The starting design was a 71-residue, three-helix minibinder, modelled with its first and third helices lying against the strands and loops of HypA, a hydrogenase nickel incorporation protein from Methanomassiliicoccales.

Target: MTTSIEEANGSAAGFSGHIHGFNADAEARLIDMMMKVGHWVDEESGMFLGHIKMAIMFEGKGITLNLTDLDEGVLCHGSLMPKQKVDFDFMVAVTDVDAGELEHVMLHAIEDSGVDFCLDEHECSCGHHHDHEHHHDHEHHHDHECSCGKDHHEEKDHTGCTCGHHH

Starting design: SRRELRKELWKGITEIIEKAEEGELTVEEAKEAVEELLKAAREKYGDSPENEKIYKTLLALANAVLDYFIQ

Backbone model:
Amino acid sequence: MTTSIEEANGSAAGFSGHIHGFNADAEARLIDMMMKVGHWVDEESGMFLGHIKMAIMFEGKGITLNLTDLDEGVLCHGSLMPKQKVDFDFMVAVTDVDAGELEHVMLHAIEDSGVDFCLDEHECSCGHHHDHEHHHDHEHHHDHECSCGKDHHEEKDHTGCTCGHHH
Amino acid sequence: SRRELRKELWKGITEIIEKAEEGELTVEEAKEAVEELLKAAREKYGDSPENEKIYKTLLALANAVLDYFIQ
Repeated sequence: MTTSIEEANGSAAGFSGHIHGFNADAEARLIDMMMKVGHWVDEESGMFLGHIKMAIMFEGKGITLNLTDLDEGVLCHGSLMPKQKVDFDFMVAVTDVDAGELEHVMLHAIEDSGVDFCLDEHECSCGHHHDHEHHHDHEHHHDHECSCGKDHHEEKDHTGCTCGHHH
Repeated sequence: SRRELRKELWKGITEIIEKAEEGELTVEEAKEAVEELLKAAREKYGDSPENEKIYKTLLALANAVLDYFIQ
């Protein structure tokens, strides 16, 4: 059964917010995070085809980080000196993945980066609908054995797995 | 191969998107340039059903990027 799903739009997801303590280390963590999302798309869809972008701005100027080819990696345009608080937009448009899964993977990846961030507040208090019972606050700080524990090294020839024990 | 075709065409498309990001092209001009790139690809590589799927997918993806990533 052929789905003519949004071929005009592909699968896209994005969110905005602020990063605290932006500096070269934060930028490097974000670059690594973007590569992890790109590799997830590549594995899930069979081929990373699309664009992953972060715009990191202070007073309307800053840098963009763009990933369009896993072999070329993330390309940076612009410059931004270390700042205590910057704005960001994080956006992905790719093919052949579920948009809800994509959004979840993006959020998990930026959370795993260790960058100090918060999301745009206009929607973020999901308390509107839901809930104050965020299931999210459970044992994330535990030895959560995310799936990385399964096929770590061999699949890591794709480079995706080093993220978890990066040291 | 079809993987190489996608990669080559997407590389050309991302160069166009980059020009839009830099302000060299408007979003509308970038969309037209992508369509011209894909028209040339049809002439060079053919329009078999498999290739047409690639061209349509790349066009949709480029339009999404231009509409949502470039302000």

Every structure and binding effect described here is a computed prediction, however plausible it looks.

On the binder's helix 3, L61 covered target L49, G50 and A93 to T95, while F69 nestled among target H51, K53 and M91 to A93. On helix 1, W10 lay over target L49 and G50. Salt bridges joined the binder's R3, K7, K11 and E21 to the target's D42, D71, E72 and K53, respectively. Each variant was built on the running best, initially this design, and compared with it.

The first variant combined A60E, N63L and F69Y, and ranked far lower. The tyrosine kept only target K53 of the phenylalanine's five neighbours, and E60 only grazed target A8. Position 63 had no lasting target contact either way. Fitting an extra hydroxyl may have disturbed the ring's seat.

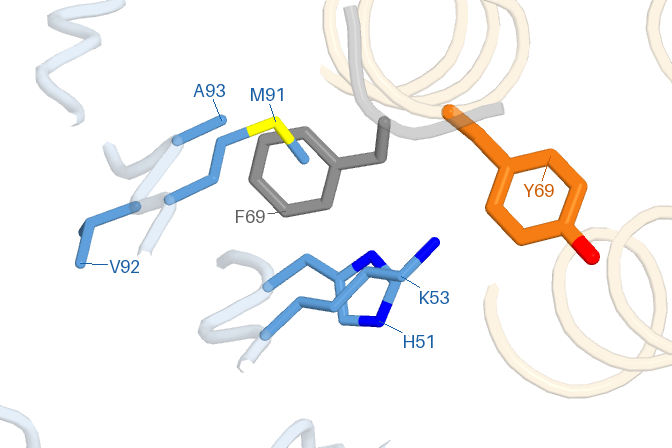
F69Y beside target H51, K53 and M91 to A93, with the old side chain gray, the new one orange and the target blue. Here and below, any dashes link polar atoms that lie close in one sampled model; the text goes by what most predictions agree on, which may be fewer bonds.

A60L with F69N also ranked far lower. L60 reached target T3 and E7 as well as A8, but N69 merely brushed the site the ring had filled. A small amide probably could not replace that broad nonpolar surface.

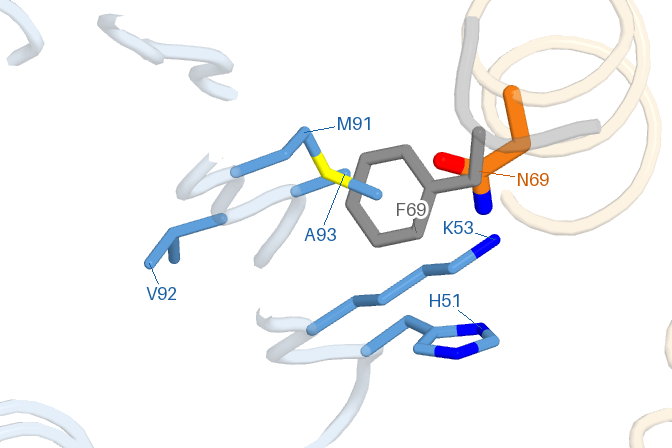
F69N with target H51, K53 and M91 to A93.

Swapping in W10T and L61G dropped the design far down the ranking. W10 had hydrogen-bonded to the backbone of target G50, whereas threonine touched target T68 instead. Glycine gave up the leucine's close fit, and the binder shifted position. The two large side chains had likely anchored it together.

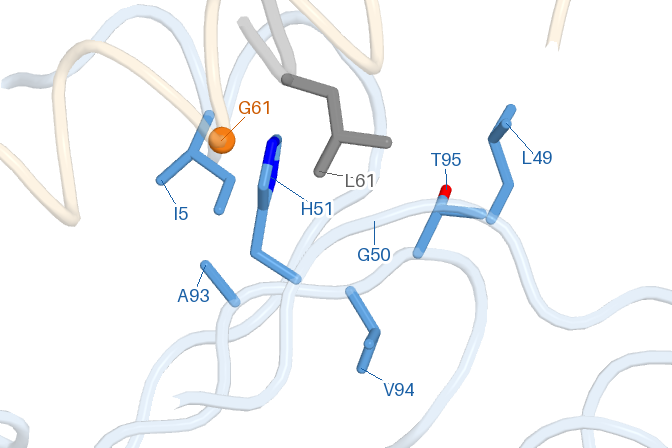
L61G with target I5, L49 to H51 and A93 to T95.

K11N, I17Y and F69H together ranked much lower. N11 lost the salt bridge to target E72, and the smaller, more polar H69 retained only target M91. Y17 skimmed target H51 just as isoleucine had, offering little in return.

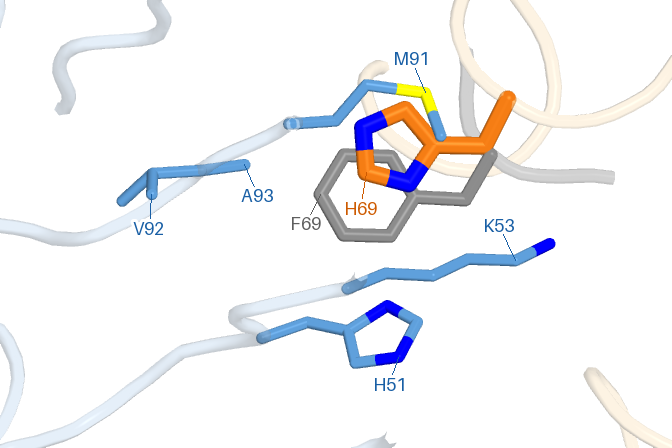
F69H with target H51, K53 and M91 to A93.

The variant carrying E18D, L58I and A60Q ranked lower. The shorter D18 lost the hydrogen bond to target H77, and I58, branched nearer its backbone, loosened its contact with target L49. Q60 still met target A8. Either loss could have contributed.

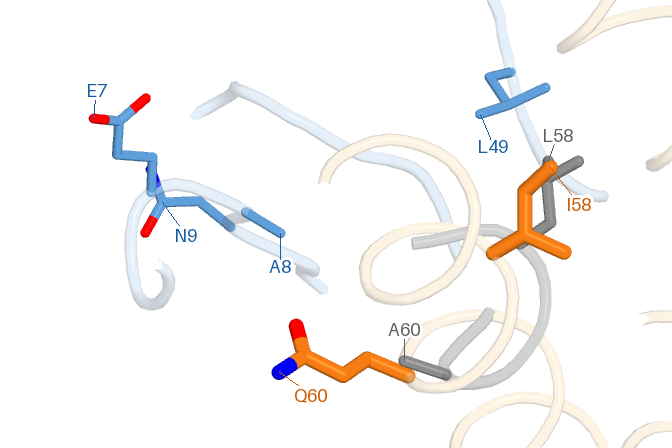
A60Q and L58I near target E7, A8, N9 and L49.

With E18D, Y68H and F69V, the ranking fell a long way. H68 gained a backbone hydrogen bond to target K53 and closer contact with target M91, but V69 only grazed K53, and D18 again missed target H77. Valine was presumably too small for the ring's site.

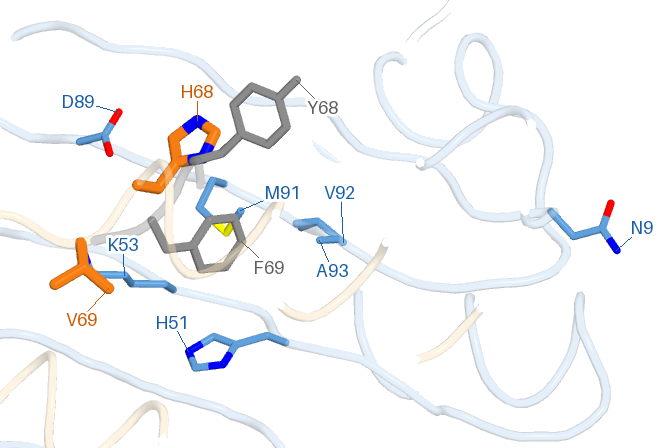
F69V and Y68H near target H51, K53 and M91 to A93.

A62G and A64F gave a variant that ranked higher and became the running best. Neither alanine had made lasting contact with the target, nor did G62, but F64 reached target I5, A12 and A93. Covering this nonpolar patch probably drove the gain, though the swaps were not tested separately. The gain came despite losing the binder's R3 salt bridge and some L61 contacts.

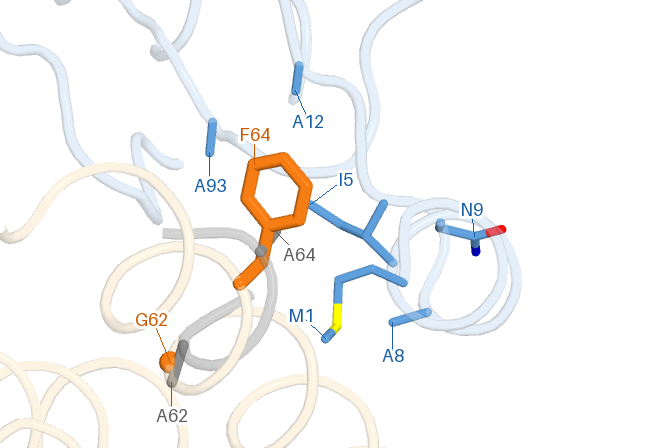
A64F and A62G near target I5, A8, A12 and A93.

On this new background, K7H with I70E ranked far lower. H7 traded the lysine's contact with target M47 for a hydrogen bond to target D69. Position 70 stayed off the interface, yet the binder's neighbouring F69 lost target H51, V92 and its backbone bond to K53. The new charge may have unsettled the end of helix 3.

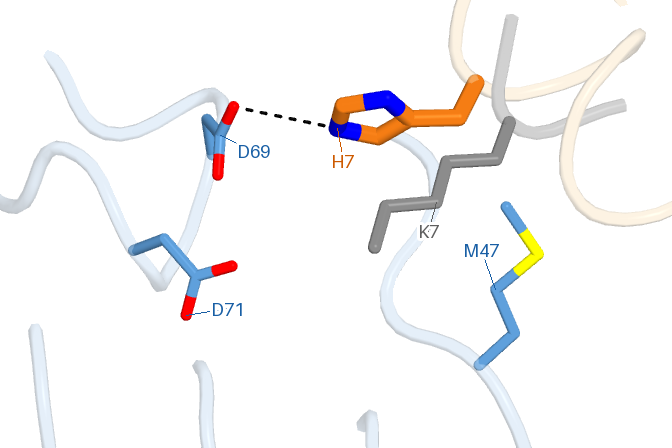
K7H with target M47, D69 and D71.

E18D with T57S left the ranking about level. Both shortened side chains drew back, D18 from its hydrogen bond with target H77 and S57 from target A8. Neither contact seemed essential, and the running best was kept.

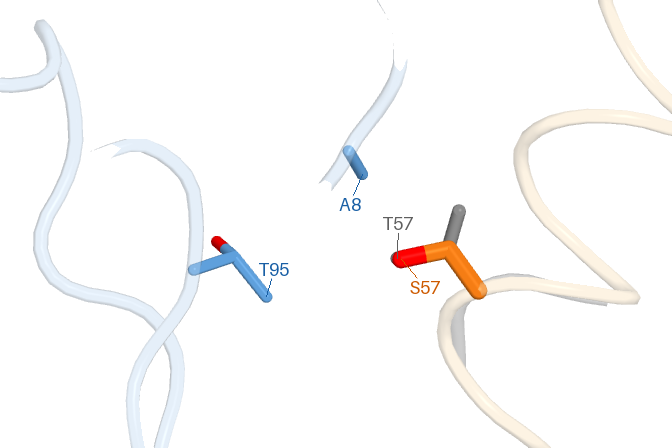
T57S with target A8 and T95.

The combination of R3K, E21R and Y68F ranked much lower. K3 preserved the arginine's contacts with target G46 and M47, and F68, like tyrosine, only skimmed target M91. The clear change was at binder position 21, where a salt bridge to target K53 and a hydrogen bond to target T64 gave way to contact with H77. Placing a positive charge near that lysine was the likely problem.

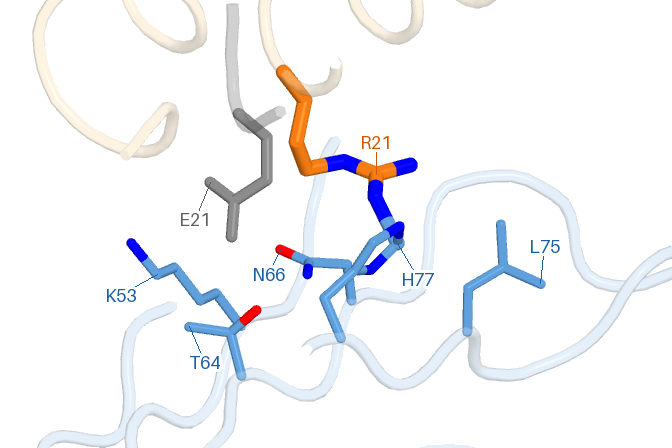
E21R with target K53, T64, N66 and H77.

E18K paired with F69Y ranked far below the running best. K18 lost the hydrogen bond to target H77 and only brushed L75. This time Y69 kept target H51, M91 and the backbone bond to K53, and hydrogen-bonded to the backbones of V92 and A93. The contacts did not readily explain so large a drop, although burying a hydroxyl can cost more than its bonds return.

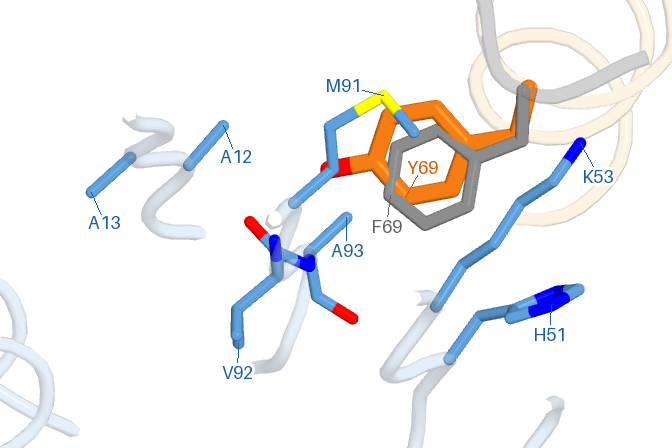
F69Y with target H51, K53 and M91 to A93.

R3P, R6A and E22K ranked higher together, and all three were carried into the running best. P3 gave up the hydrogen bond to the backbone of target G46 and most contact with M47, while A6 touched target L49 where arginine had touched M47. Position 22 grazed target H77 before and after, and the binder's E21 settled closer against target T64. These modest changes left the gain largely unexplained, though proline is often comfortable in a helix's first turn and alanine favors helices.

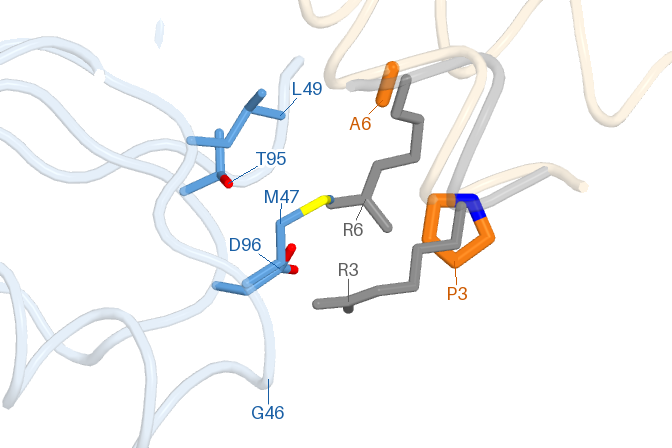
R6A and R3P near target G46, M47 and L49.

G12E, K39R and L59F made no real difference to the ranking and were not kept. None of these positions held a lasting contact with the target before or after, which fit the neutral result.

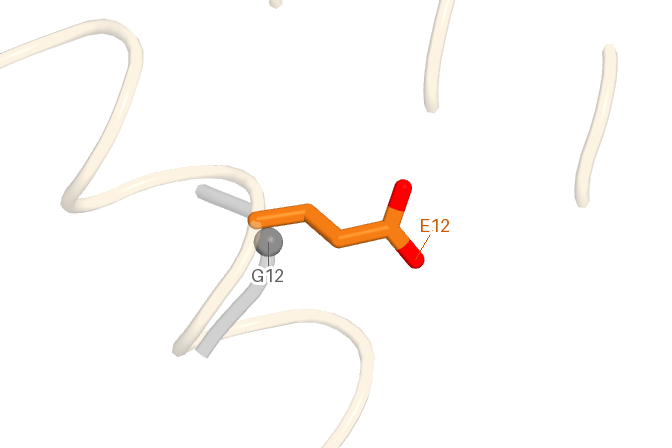
G12E, with no target residue close enough to be drawn.

A variant with E15K, E18D and E21D ranked about the same, leaving the running best in place. D21 kept the salt bridge to target K53 and the hydrogen bond to T64, though not the glutamate's bond to N66. D18 hydrogen-bonded to target H77, and position 15 stayed off the interface. Charge seemed to matter more than length at binder position 21.

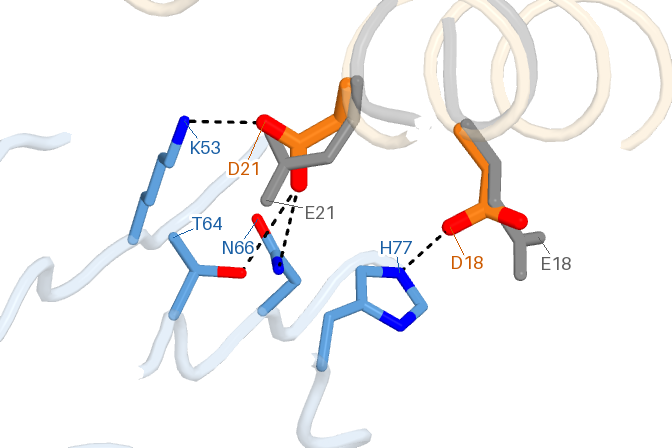
E21D and E18D with target K53, T64, N66 and H77.

P3S, T14F and L61Q sent the ranking sharply lower. S3 grazed target M47 as proline had, and F14 added target H51 and N66 to its contact with T68. However, Q61 left the leucine's partners, target L49, G50 and A93, for V94 and T95, and the binder's E21 lost target T64. A polar amide in the nonpolar centre, crowding by the new ring, or both could have been responsible.

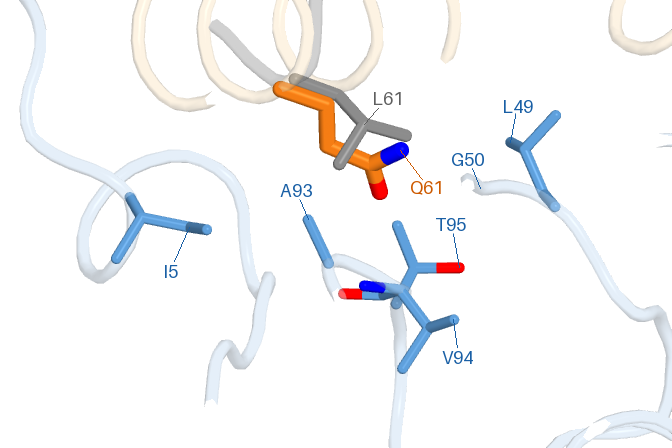
L61Q with target L49, G50 and A93 to T95.

E21L with K31E ranked far lower. Position 31, on helix 2, made no lasting target contact either way. L21 rested against target N66 but could not reproduce the salt bridge to K53 or the hydrogen bonds to T64 and N66, suggesting again that this polar site preferred an acid.

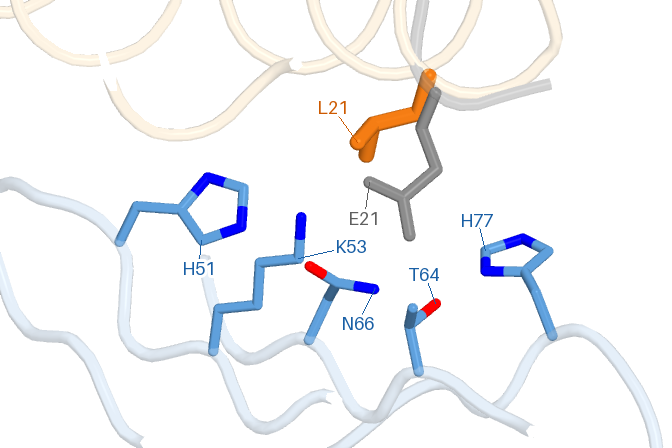
E21L with target K53, T64 and N66.

E18K, E21T and T57E likewise ranked much lower. K18 left target H77 for a salt bridge with E72, while the binder's K11 lost its own bridge to that residue. E57 still touched target A8, but T21 lost all the glutamate's contacts, probably the costliest change.

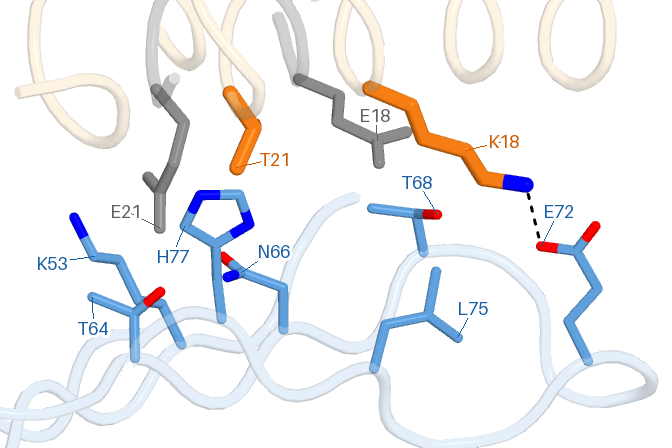
E21T and E18K with target K53, T64, N66, E72 and H77.

The best design overall carried R3P, R6A, E22K, A62G and A64F. It ranked far higher than the start, with a confidently predicted interface.

Final design: SRPELAKELWKGITEIIEKAEKGELTVEEAKEAVEELLKAAREKYGDSPENEKIYKTLLALGNFVLDYFIQ

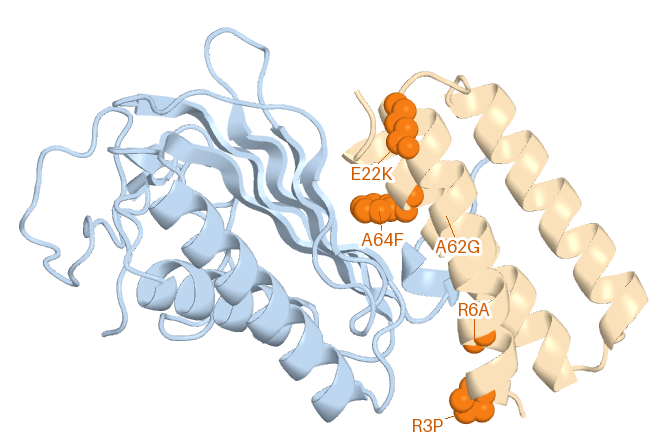
The final complex, with the target pale blue, the binder pale orange and the side chains that differ from the start as orange spheres.

For this target, the predictions favor a nonpolar core on the binder: W10 and L61 over target L49 and G50, F64 against target I5, A12 and A93, and F69 among target H51, K53 and M91 to A93. Binder L58 and V65 support it at target L49 and H51. Beside that core, they favor an acid at binder position 21, glutamate or aspartate, facing target K53 and T64. Aspartate at binder position 18 and serine at 57 appeared tolerable, and the long arginines at 3 and 6 were dispensable.

The predictions argue against shrinking the core side chains or making them polar, even by the hydroxyl of F69Y, and against a neutral or positive residue at position 21. Both variants with lysine at position 18 also ranked far lower. Because swaps always came in groups, these preferences remain inferences, strongest at binder positions 21 and 69, where several replacements pointed the same way.